Mutations in a minibinder against type III pantothenate kinase

The target was type III pantothenate kinase from Weeksellaceae, possibly a single domain of the enzyme. All structures and outcomes here were computed, and no affinity measurement supports them.

Target sequence: MGTDIYANLVAAHHLYPEGKKIIIDFGTALTASCIAENGETIGVIIAPGIITSLNSLVGQTAQLPEIELVKPQSVLGLDTVSCMQSGMVYGFLGMVEGFVERINEEVEDQCMVIATGGVSHIYKPLTSKIHIADRLHTLKGLYHLGANI

Starting binder, 81 residues: GESLFEKLLREVRRARKEALNNEEKLDEIIEELNKKFKELFKEDGYSDEELKDFMEFDKEDKKELRKFFKKDIKEEIRRRQ

Backbone model:
Amino acid sequence: MGTDIYANLVAAHHLYPEGKKIIIDFGTALTASCIAENGETIGVIIAPGIITSLNSLVGQTAQLPEIELVKPQSVLGLDTVSCMQSGMVYGFLGMVEGFVERINEEVEDQCMVIATGGVSHIYKPLTSKIHIADRLHTLKGLYHLGANI
Amino acid sequence: GESLFEKLLREVRRARKEALNNEEKLDEIIEELNKKFKELFKEDGYSDEELKDFMEFDKEDKKELRKFFKKDIKEEIRRRQ
Repeated sequence: MGTDIYANLVAAHHLYPEGKKIIIDFGTALTASCIAENGETIGVIIAPGIITSLNSLVGQTAQLPEIELVKPQSVLGLDTVSCMQSGMVYGFLGMVEGFVERINEEVEDQCMVIATGGVSHIYKPLTSKIHIADRLHTLKGLYHLGANI
Repeated sequence: GESLFEKLLREVRRARKEALNNEEKLDEIIEELNKKFKELFKEDGYSDEELKDFMEFDKEDKKELRKFFKKDIKEEIRRRQ
């Protein structure tokens, strides 16, 4: 289990003590981590990160430009930039929503969903499946771990 | 050697100890903590882009951390009474 995953779980347990939680971390990898109310780790999903995926797409496809991660005007684009923006924004949004739905089904509950990582602010307003966005979540976990030792 | 996790924990412990003893310097402590985190992540191989996404505290982040530290300081003083 990675350092950031452990810190994320600890933070969720201490900051939001009731119920099961899912932490979506938009880090170098995209992760979805689930923790029980009692602090036991239920499990983790690890997927490619959005920034690294975009950099790979641009770097390995000579005809594709660098883009900014912003919501395009429509899902289906007619120019390269908006097509790429739609794929990155809506594709990763769909992945996150899918993780939440599948985790909730498996644990037979409706978990509180916390998003962290640098781009979490882009995704929070795009879905009702993310309840909290906190860029400092991982740091708060490290802080709590340090205080308890 | 010492893992990245252990190094980050050590820096957080140091920052907390300083904040408990010198609450008036909290803004400086938060700035130093951010600097140390960026240095440690960079040493561990994180790119400048990744550091910007994960470790750069903007003004709002610093305000939130200040509140977070102040809340902890108040609770720790109460626990010690």

The site centered on the target's helix from Thr138 to Gly146, with the adjoining Arg135 and Leu136, the N-terminal Thr3 and Tyr6, and a loop carrying Gly27 and Thr28. The binder had four helices. Every mutation below was in the binder, and each mutant was made from, and compared with, the best design so far.

1. The first mutant combined p.Arg13His and p.Leu65Phe. Arg13 had rested against target Gly146, and Leu65 against target Leu136 and Leu139. The modelled interface deteriorated. His13 met target Ile149 and Phe65 added target Tyr143, but the binder shifted and its Phe54 left the target's Gly27–Thr28 loop. The bulkier ring may have displaced it, though either mutation could have been responsible.

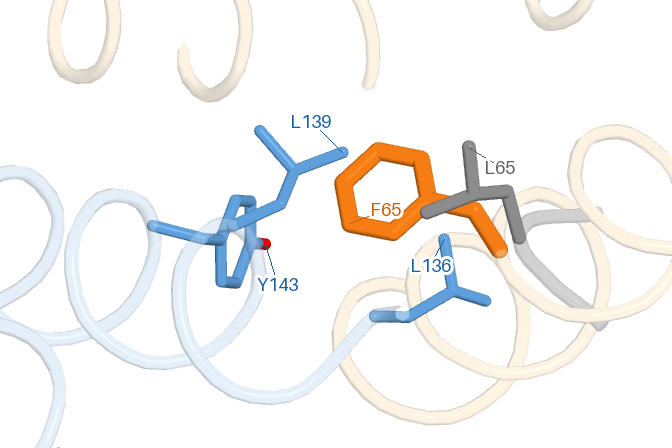
p.Leu65Phe with target Leu136, Leu139 and Tyr143; in close-ups, the old side chain is gray, the new one orange and the target blue. Only one of the repeated predictions is pictured each time, with dashes for its possible hydrogen bonds; a bond that most other predictions lack is treated as absent in the text.

2. On its own, p.Leu65Arg replaced the same helix 4 leucine, which lay against target Leu136 and Leu139. This mutant ranked far lower and could not be placed reliably on the target. A charged group was probably costly to bury between two leucines.

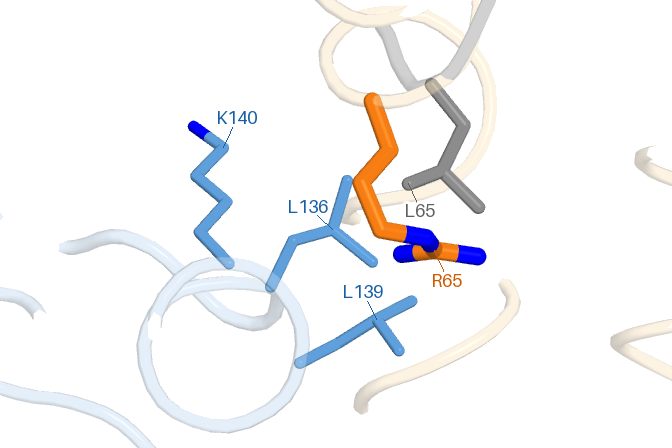
p.Leu65Arg, overlaid on the earlier pose, with target Leu136, Leu139 and Lys140.

3. Next, p.Arg13Ile and p.Leu65Glu altered the residues touching target Gly146 and the target's leucine pair, respectively. The pair came out far behind in the prediction. Ile13 reached target Ile149, while Glu65 kept target Leu139, lost Leu136 and hydrogen-bonded to Tyr143. That bond may not have repaid the burial of a carboxylate, although the effect of Ile13 was not separated.

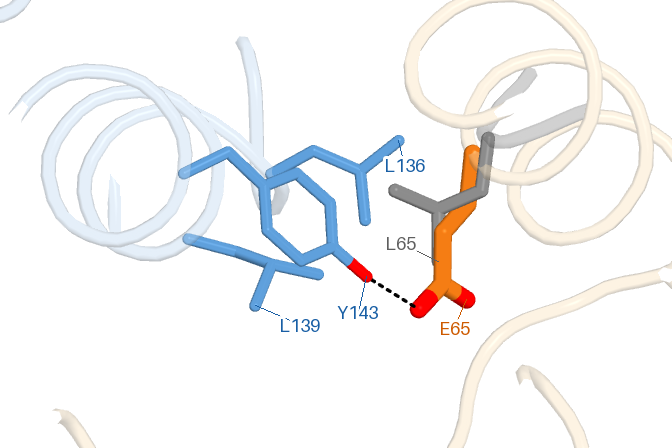
p.Leu65Glu with target Leu136, Leu139 and Tyr143.

4. The mutation p.Phe68Asn removed a helix 4 ring that lay against target Lys140 and Tyr143. The modelled interface deteriorated sharply, leaving no dependable pose. A short, polar asparagine presumably could not cover the tyrosine ring and the lysine's hydrocarbon stem.

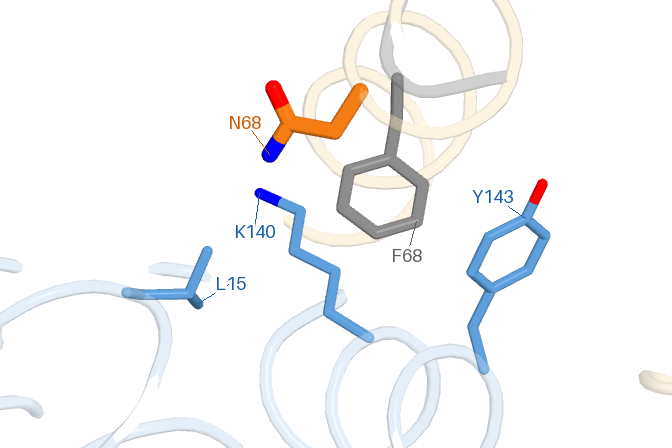
p.Phe68Asn, overlaid on the earlier pose, with target Leu15, Lys140 and Tyr143.

5. In p.Leu65Ile with p.Phe68Met, hydrophobic substitutes replaced the residues covering target Leu136 and Leu139, and Lys140 and Tyr143. The mutant ranked lower. Met68 kept both partners, but Ile65 held only target Leu139, and binder Glu64 came near the like-charged target Asp134. Side-chain shape seemed to matter as well as hydrophobicity.

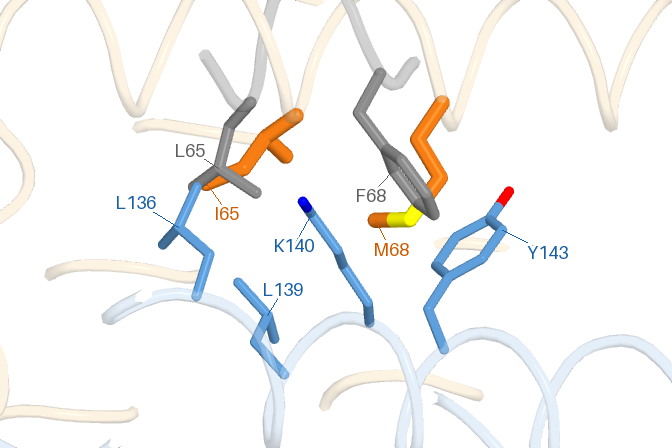
p.Leu65Ile and p.Phe68Met with target Leu136, Leu139, Lys140 and Tyr143.

6. Two side chains grew in p.Val12Phe with p.Phe69Trp. Val12, in helix 1, had touched target Leu142 and Tyr143, and Phe69 had touched that same tyrosine. The prediction put this mutant far behind, with no trustworthy placement. Crowding around the tyrosine by one or both rings was a plausible cause.

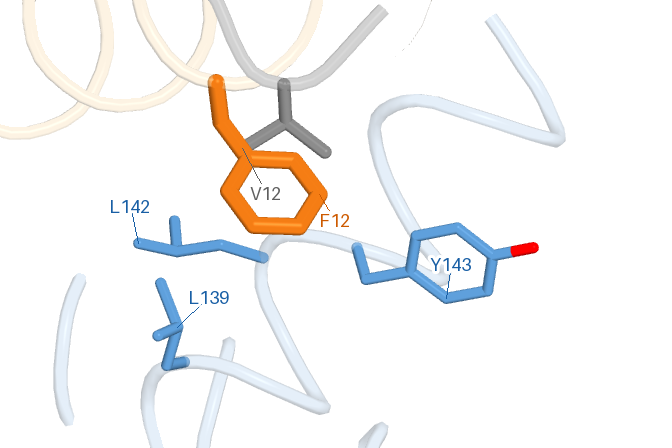
p.Val12Phe with target Leu139, Leu142 and Tyr143.

7. With p.Ile30Pro, a helix 2 residue that had no steady target contact was changed. The modelled interface improved, and this became the best design so far. Pro30 only grazed target Tyr143, but the pose shifted: binder Arg16 hydrogen-bonded to that tyrosine's backbone and binder Leu8 reached target Thr3, while binder Phe5 and Val12 left target Leu142. Proline tends to bend or interrupt helices, so it may have acted by reseating the binder.

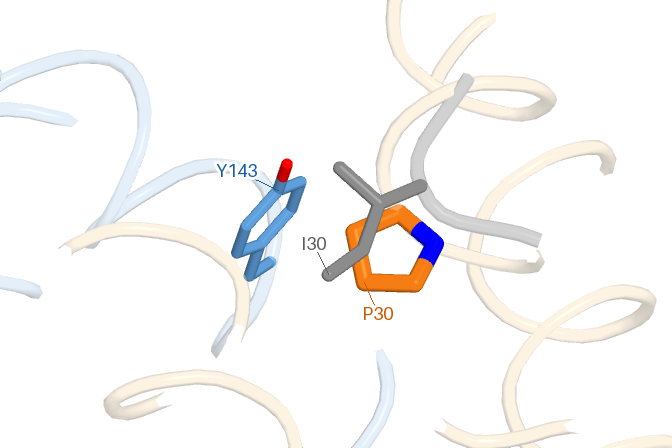
p.Ile30Pro with target Tyr143, the old binder overlaid on the new pose.

8. On the Pro30 background, p.Phe57Leu altered a loop residue touching target Leu136 and Leu139, and p.Lys62Glu altered one with no steady contact. The ranking hardly moved, and neither mutation was kept. Leu57 retained only target Leu139, and Glu62 also made no lasting contact. An aromatic ring at position 57 appeared dispensable.

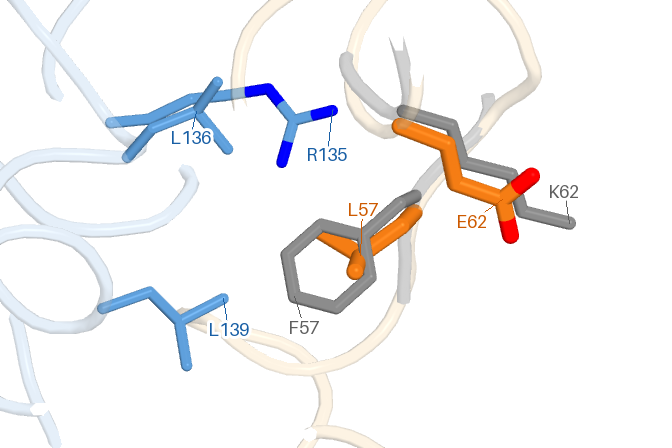
p.Phe57Leu and p.Lys62Glu with target Arg135, Leu136 and Leu139.

9. Two leucines were exchanged in p.Leu4Ile with p.Leu65Ile. Leu4 had brushed target Thr3, and Leu65 now touched target Leu136, Leu139 and Tyr143. The mutant ranked much lower. The binder shifted, Ile4 had no steady partner, Ile65 lost the tyrosine, and binder Phe5 left target Tyr6 and Leu145. Isoleucine branches close to the backbone and may have fitted poorly at either position.

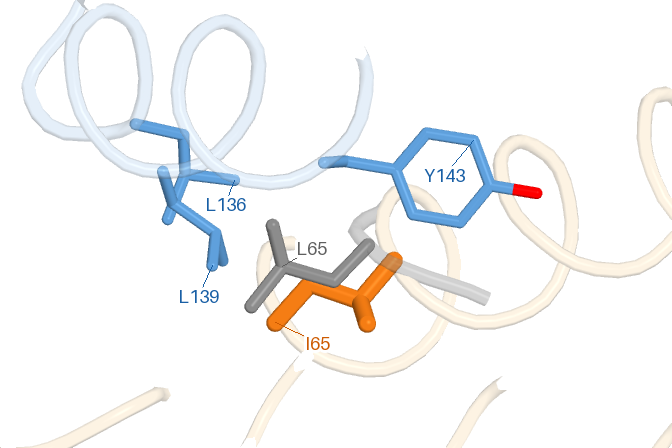
p.Leu65Ile with target Leu136, Leu139 and Tyr143.

10. The pair p.Phe37Ile and p.Phe69Ile removed two rings, the first lying against target Leu139, Leu142 and Tyr143, the second against Tyr143. It came out behind in the prediction. Ile69 still touched the tyrosine, but Ile37 merely skimmed target Leu139, and binder Arg16 lost its hydrogen bond. Lost reach from helix 2 was a likely, though unisolated, cause.

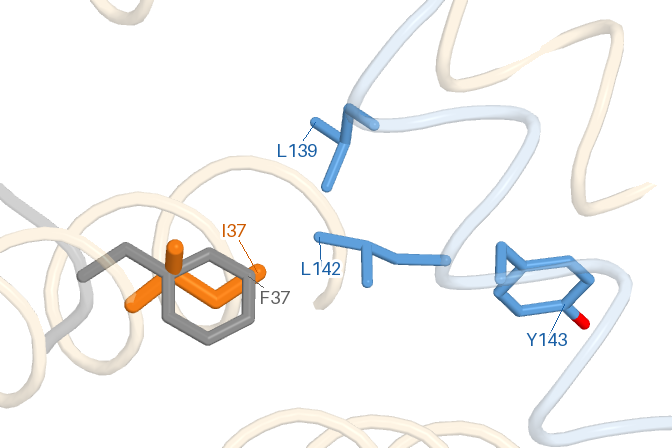
p.Phe37Ile with target Leu139, Leu142 and Tyr143.

11. In p.Leu26Tyr with p.Phe57Val, Leu26 of helix 2 had no steady target contact, while Phe57 had covered target Leu136 and Leu139. This mutant ranked higher, and both mutations joined Pro30 in the best design so far. Tyr26 made no stable contact and Val57 only grazed the leucines, but the backbone of binder Pro30 gained a hydrogen bond to target Tyr143. The benefit may have been indirect and could not be assigned to either mutation.

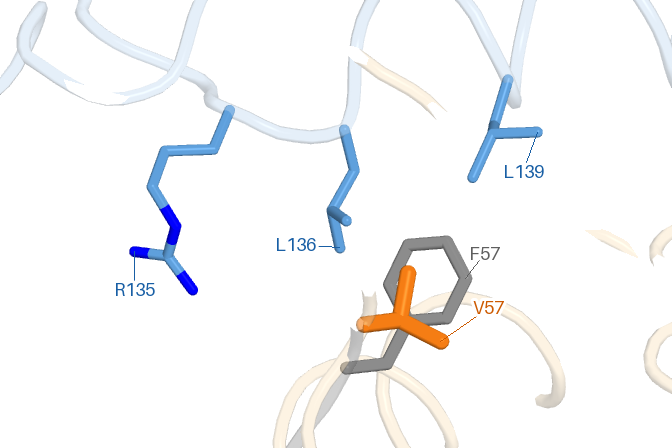
p.Phe57Val with target Arg135, Leu136 and Leu139.

12. The ring replaced in p.Phe68Asp by now touched target His14, Leu15, Lys140 and Tyr143. The modelled interface deteriorated greatly. Asp68 kept only target Lys140 and added a hydrogen bond to target His144, while binder Arg16 lost its bond to the target backbone. As with asparagine, a small polar group seemed unable to replace broad nonpolar coverage.

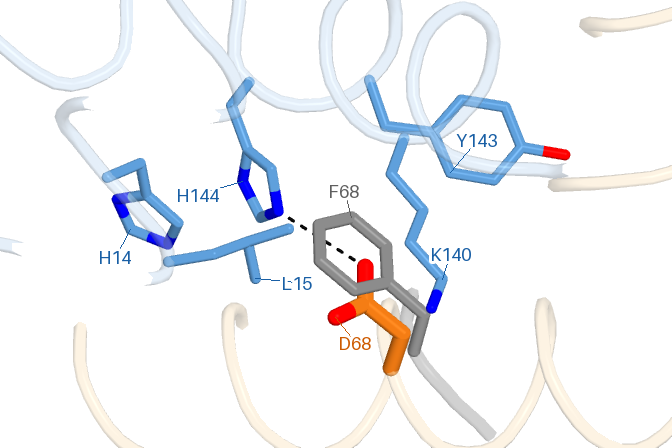
p.Phe68Asp with target His14, Leu15, Lys140, Tyr143 and His144.

13. The mutation p.Tyr46Phe deleted the hydroxyl of a loop tyrosine that hydrogen-bonded to target Asp4. In the prediction it fell behind. Phe46 had no steady contact, and binder Glu50 left target Thr28, suggesting that the hydroxyl had tethered this edge of the interface.

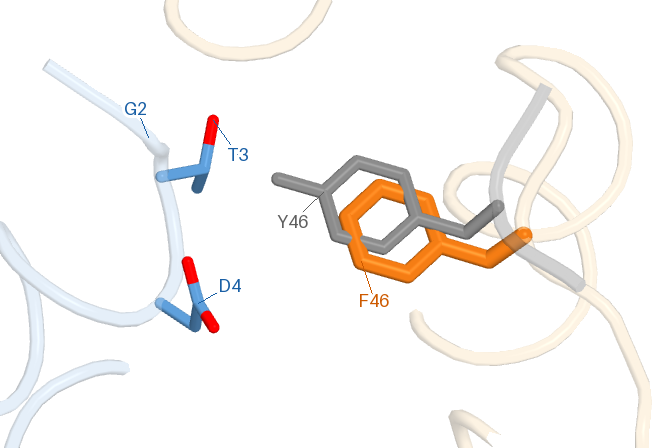
p.Tyr46Phe with target Gly2, Thr3 and Asp4.

14. Here p.Arg16Phe accompanied p.Leu65Ile. Arg16 had bonded to the backbone of target Tyr143 and touched Gly146 and Ala147; Leu65 had touched target Leu136, Leu139 and Tyr143. The mutant ranked far lower. Both new side chains kept those packing partners, but Phe16 could not supply the hydrogen bond. That loss probably contributed, although Ile65 had also appeared in earlier lower-ranking mutants.

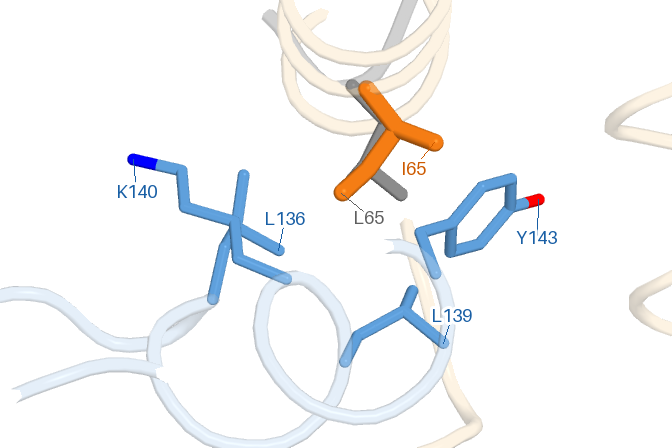
p.Leu65Ile with target Leu136, Leu139, Lys140 and Tyr143.

15. Another mutant paired p.Phe68Asp with p.Asp72Glu. Phe68 had spanned target His14, Leu15, Lys140 and Tyr143, and Asp72 had hydrogen-bonded to target His14 and His144. It came out far behind in the prediction. Asp68 touched only the lysine, and Glu72 bonded only to target His144. Asp68 alone had already caused a large drop, so it probably sufficed here.

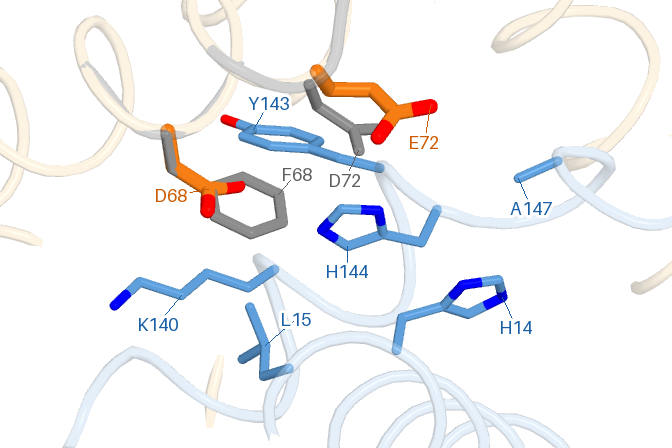
p.Phe68Asp and p.Asp72Glu with target His14, Leu15, Lys140, Tyr143 and His144.

16. With p.Leu33Tyr, a helix 2 leucine resting on target Tyr143 became aromatic. The modelled interface deteriorated. Tyr33 touched the same residue and nothing else changed, so the contacts did not explain the result.

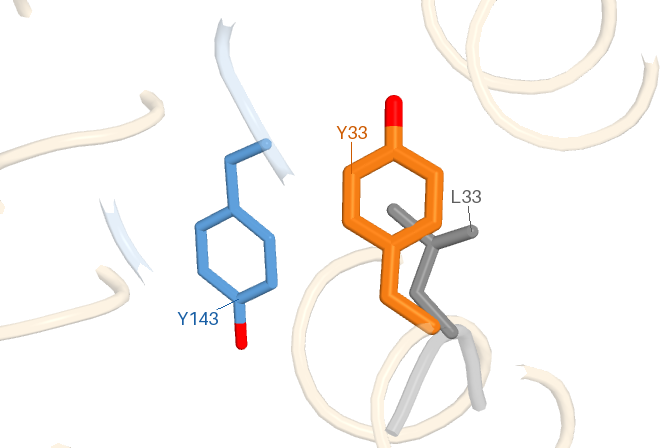
p.Leu33Tyr with target Tyr143.

17. Late in helix 4, p.Glu76Tyr replaced a residue that only brushed target Ala147. The mutant ranked about level and was not kept. Tyr76 made the same faint contact. Elsewhere, binder Arg16 and Tyr46 gained bonds to the target backbone while binder Asp72 lost its bond to target His14, changes that may have offset each other.

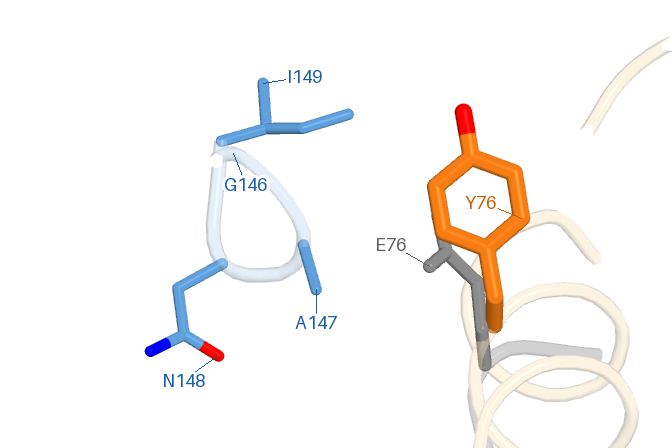
p.Glu76Tyr with target Gly146, Ala147, Asn148 and Ile149.

18. In p.Asp72Glu with p.Arg80Gly, Asp72 had bonded to target His14 and His144, and Arg80 had no steady partner. The prediction was essentially unchanged, and the pair was not carried forward. Glu72 kept both bonds and Gly80 made no lasting contact, suggesting that either acid could serve while binder Phe68 remained.

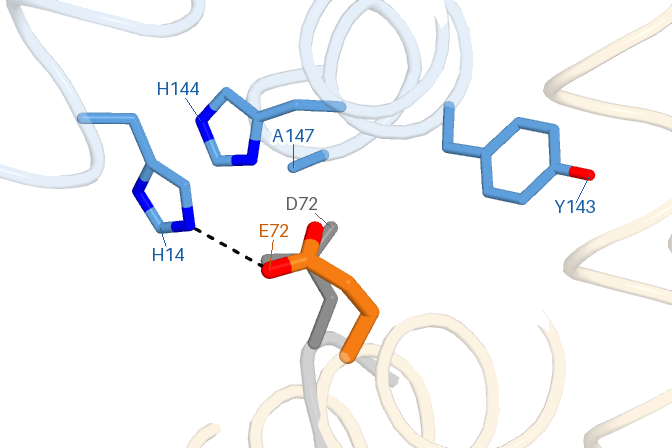
p.Asp72Glu with target His14, Tyr143, His144 and Ala147.

19. The mutation p.Phe5Ile changed a helix 1 ring lying against target Tyr6 and Leu145. The modelled interface held roughly steady, and the mutation was not retained. Ile5 kept both partners, so an aliphatic side chain seemed adequate there.

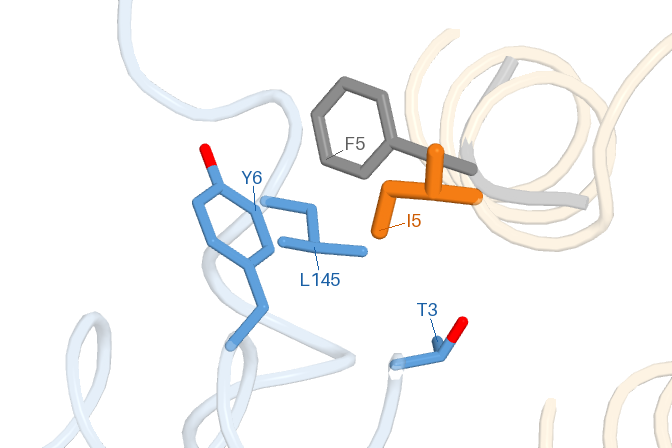
p.Phe5Ile with target Thr3, Tyr6 and Leu145.

The best design overall was mutant 11, carrying p.Leu26Tyr, p.Ile30Pro and p.Phe57Val. It ranked far higher than the starting binder, and its interface was predicted with confidence.

Final sequence: GESLFEKLLREVRRARKEALNNEEKYDEIPEELNKKFKELFKEDGYSDEELKDFMEVDKEDKKELRKFFKKDIKEEIRRRQ

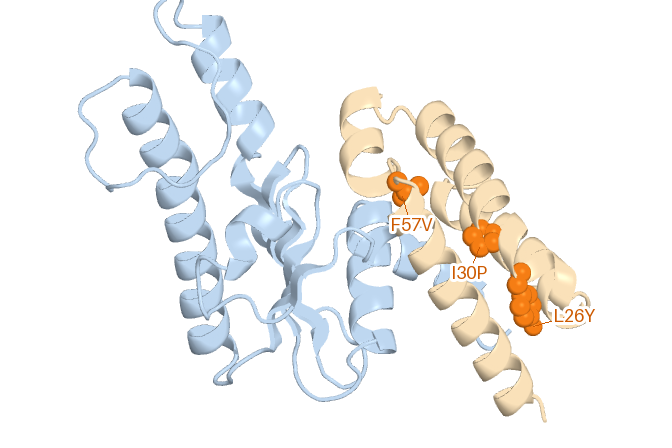
The whole final complex, with the target pale blue, the binder pale orange and side chains differing from the start as orange spheres.

The predictions favored a closely fitted hydrophobic surface around target Tyr143, supplied by binder Val12, Pro30, Leu33, Phe37, Leu65, Phe68 and Phe69. Leucine suited position 65, against target Leu136 and Leu139, and phenylalanine suited position 68, reaching target His14, Leu15 and Lys140. Around this core, the preferred design had Arg16 bonding to the target backbone, the Tyr46 hydroxyl meeting target Asp4, and an acid at position 72 facing target His14 and His144. Binder Asp61 and Glu64 formed salt bridges with target Arg135 and Lys140, but were never varied.

The predictions most clearly disfavored charge at binder position 65 and small polar residues at 68, and also went against Tyr33 and Phe46. Isoleucine at 65, larger residues at 12 and 69, and smaller ones at 37 and 69 fared poorly too, though only in combinations. Positions 5, 57 and 76 were more tolerant. The predicted gains came from mutations that themselves made little target contact, which suggested that this target rewarded well-seated helices more than added bulk.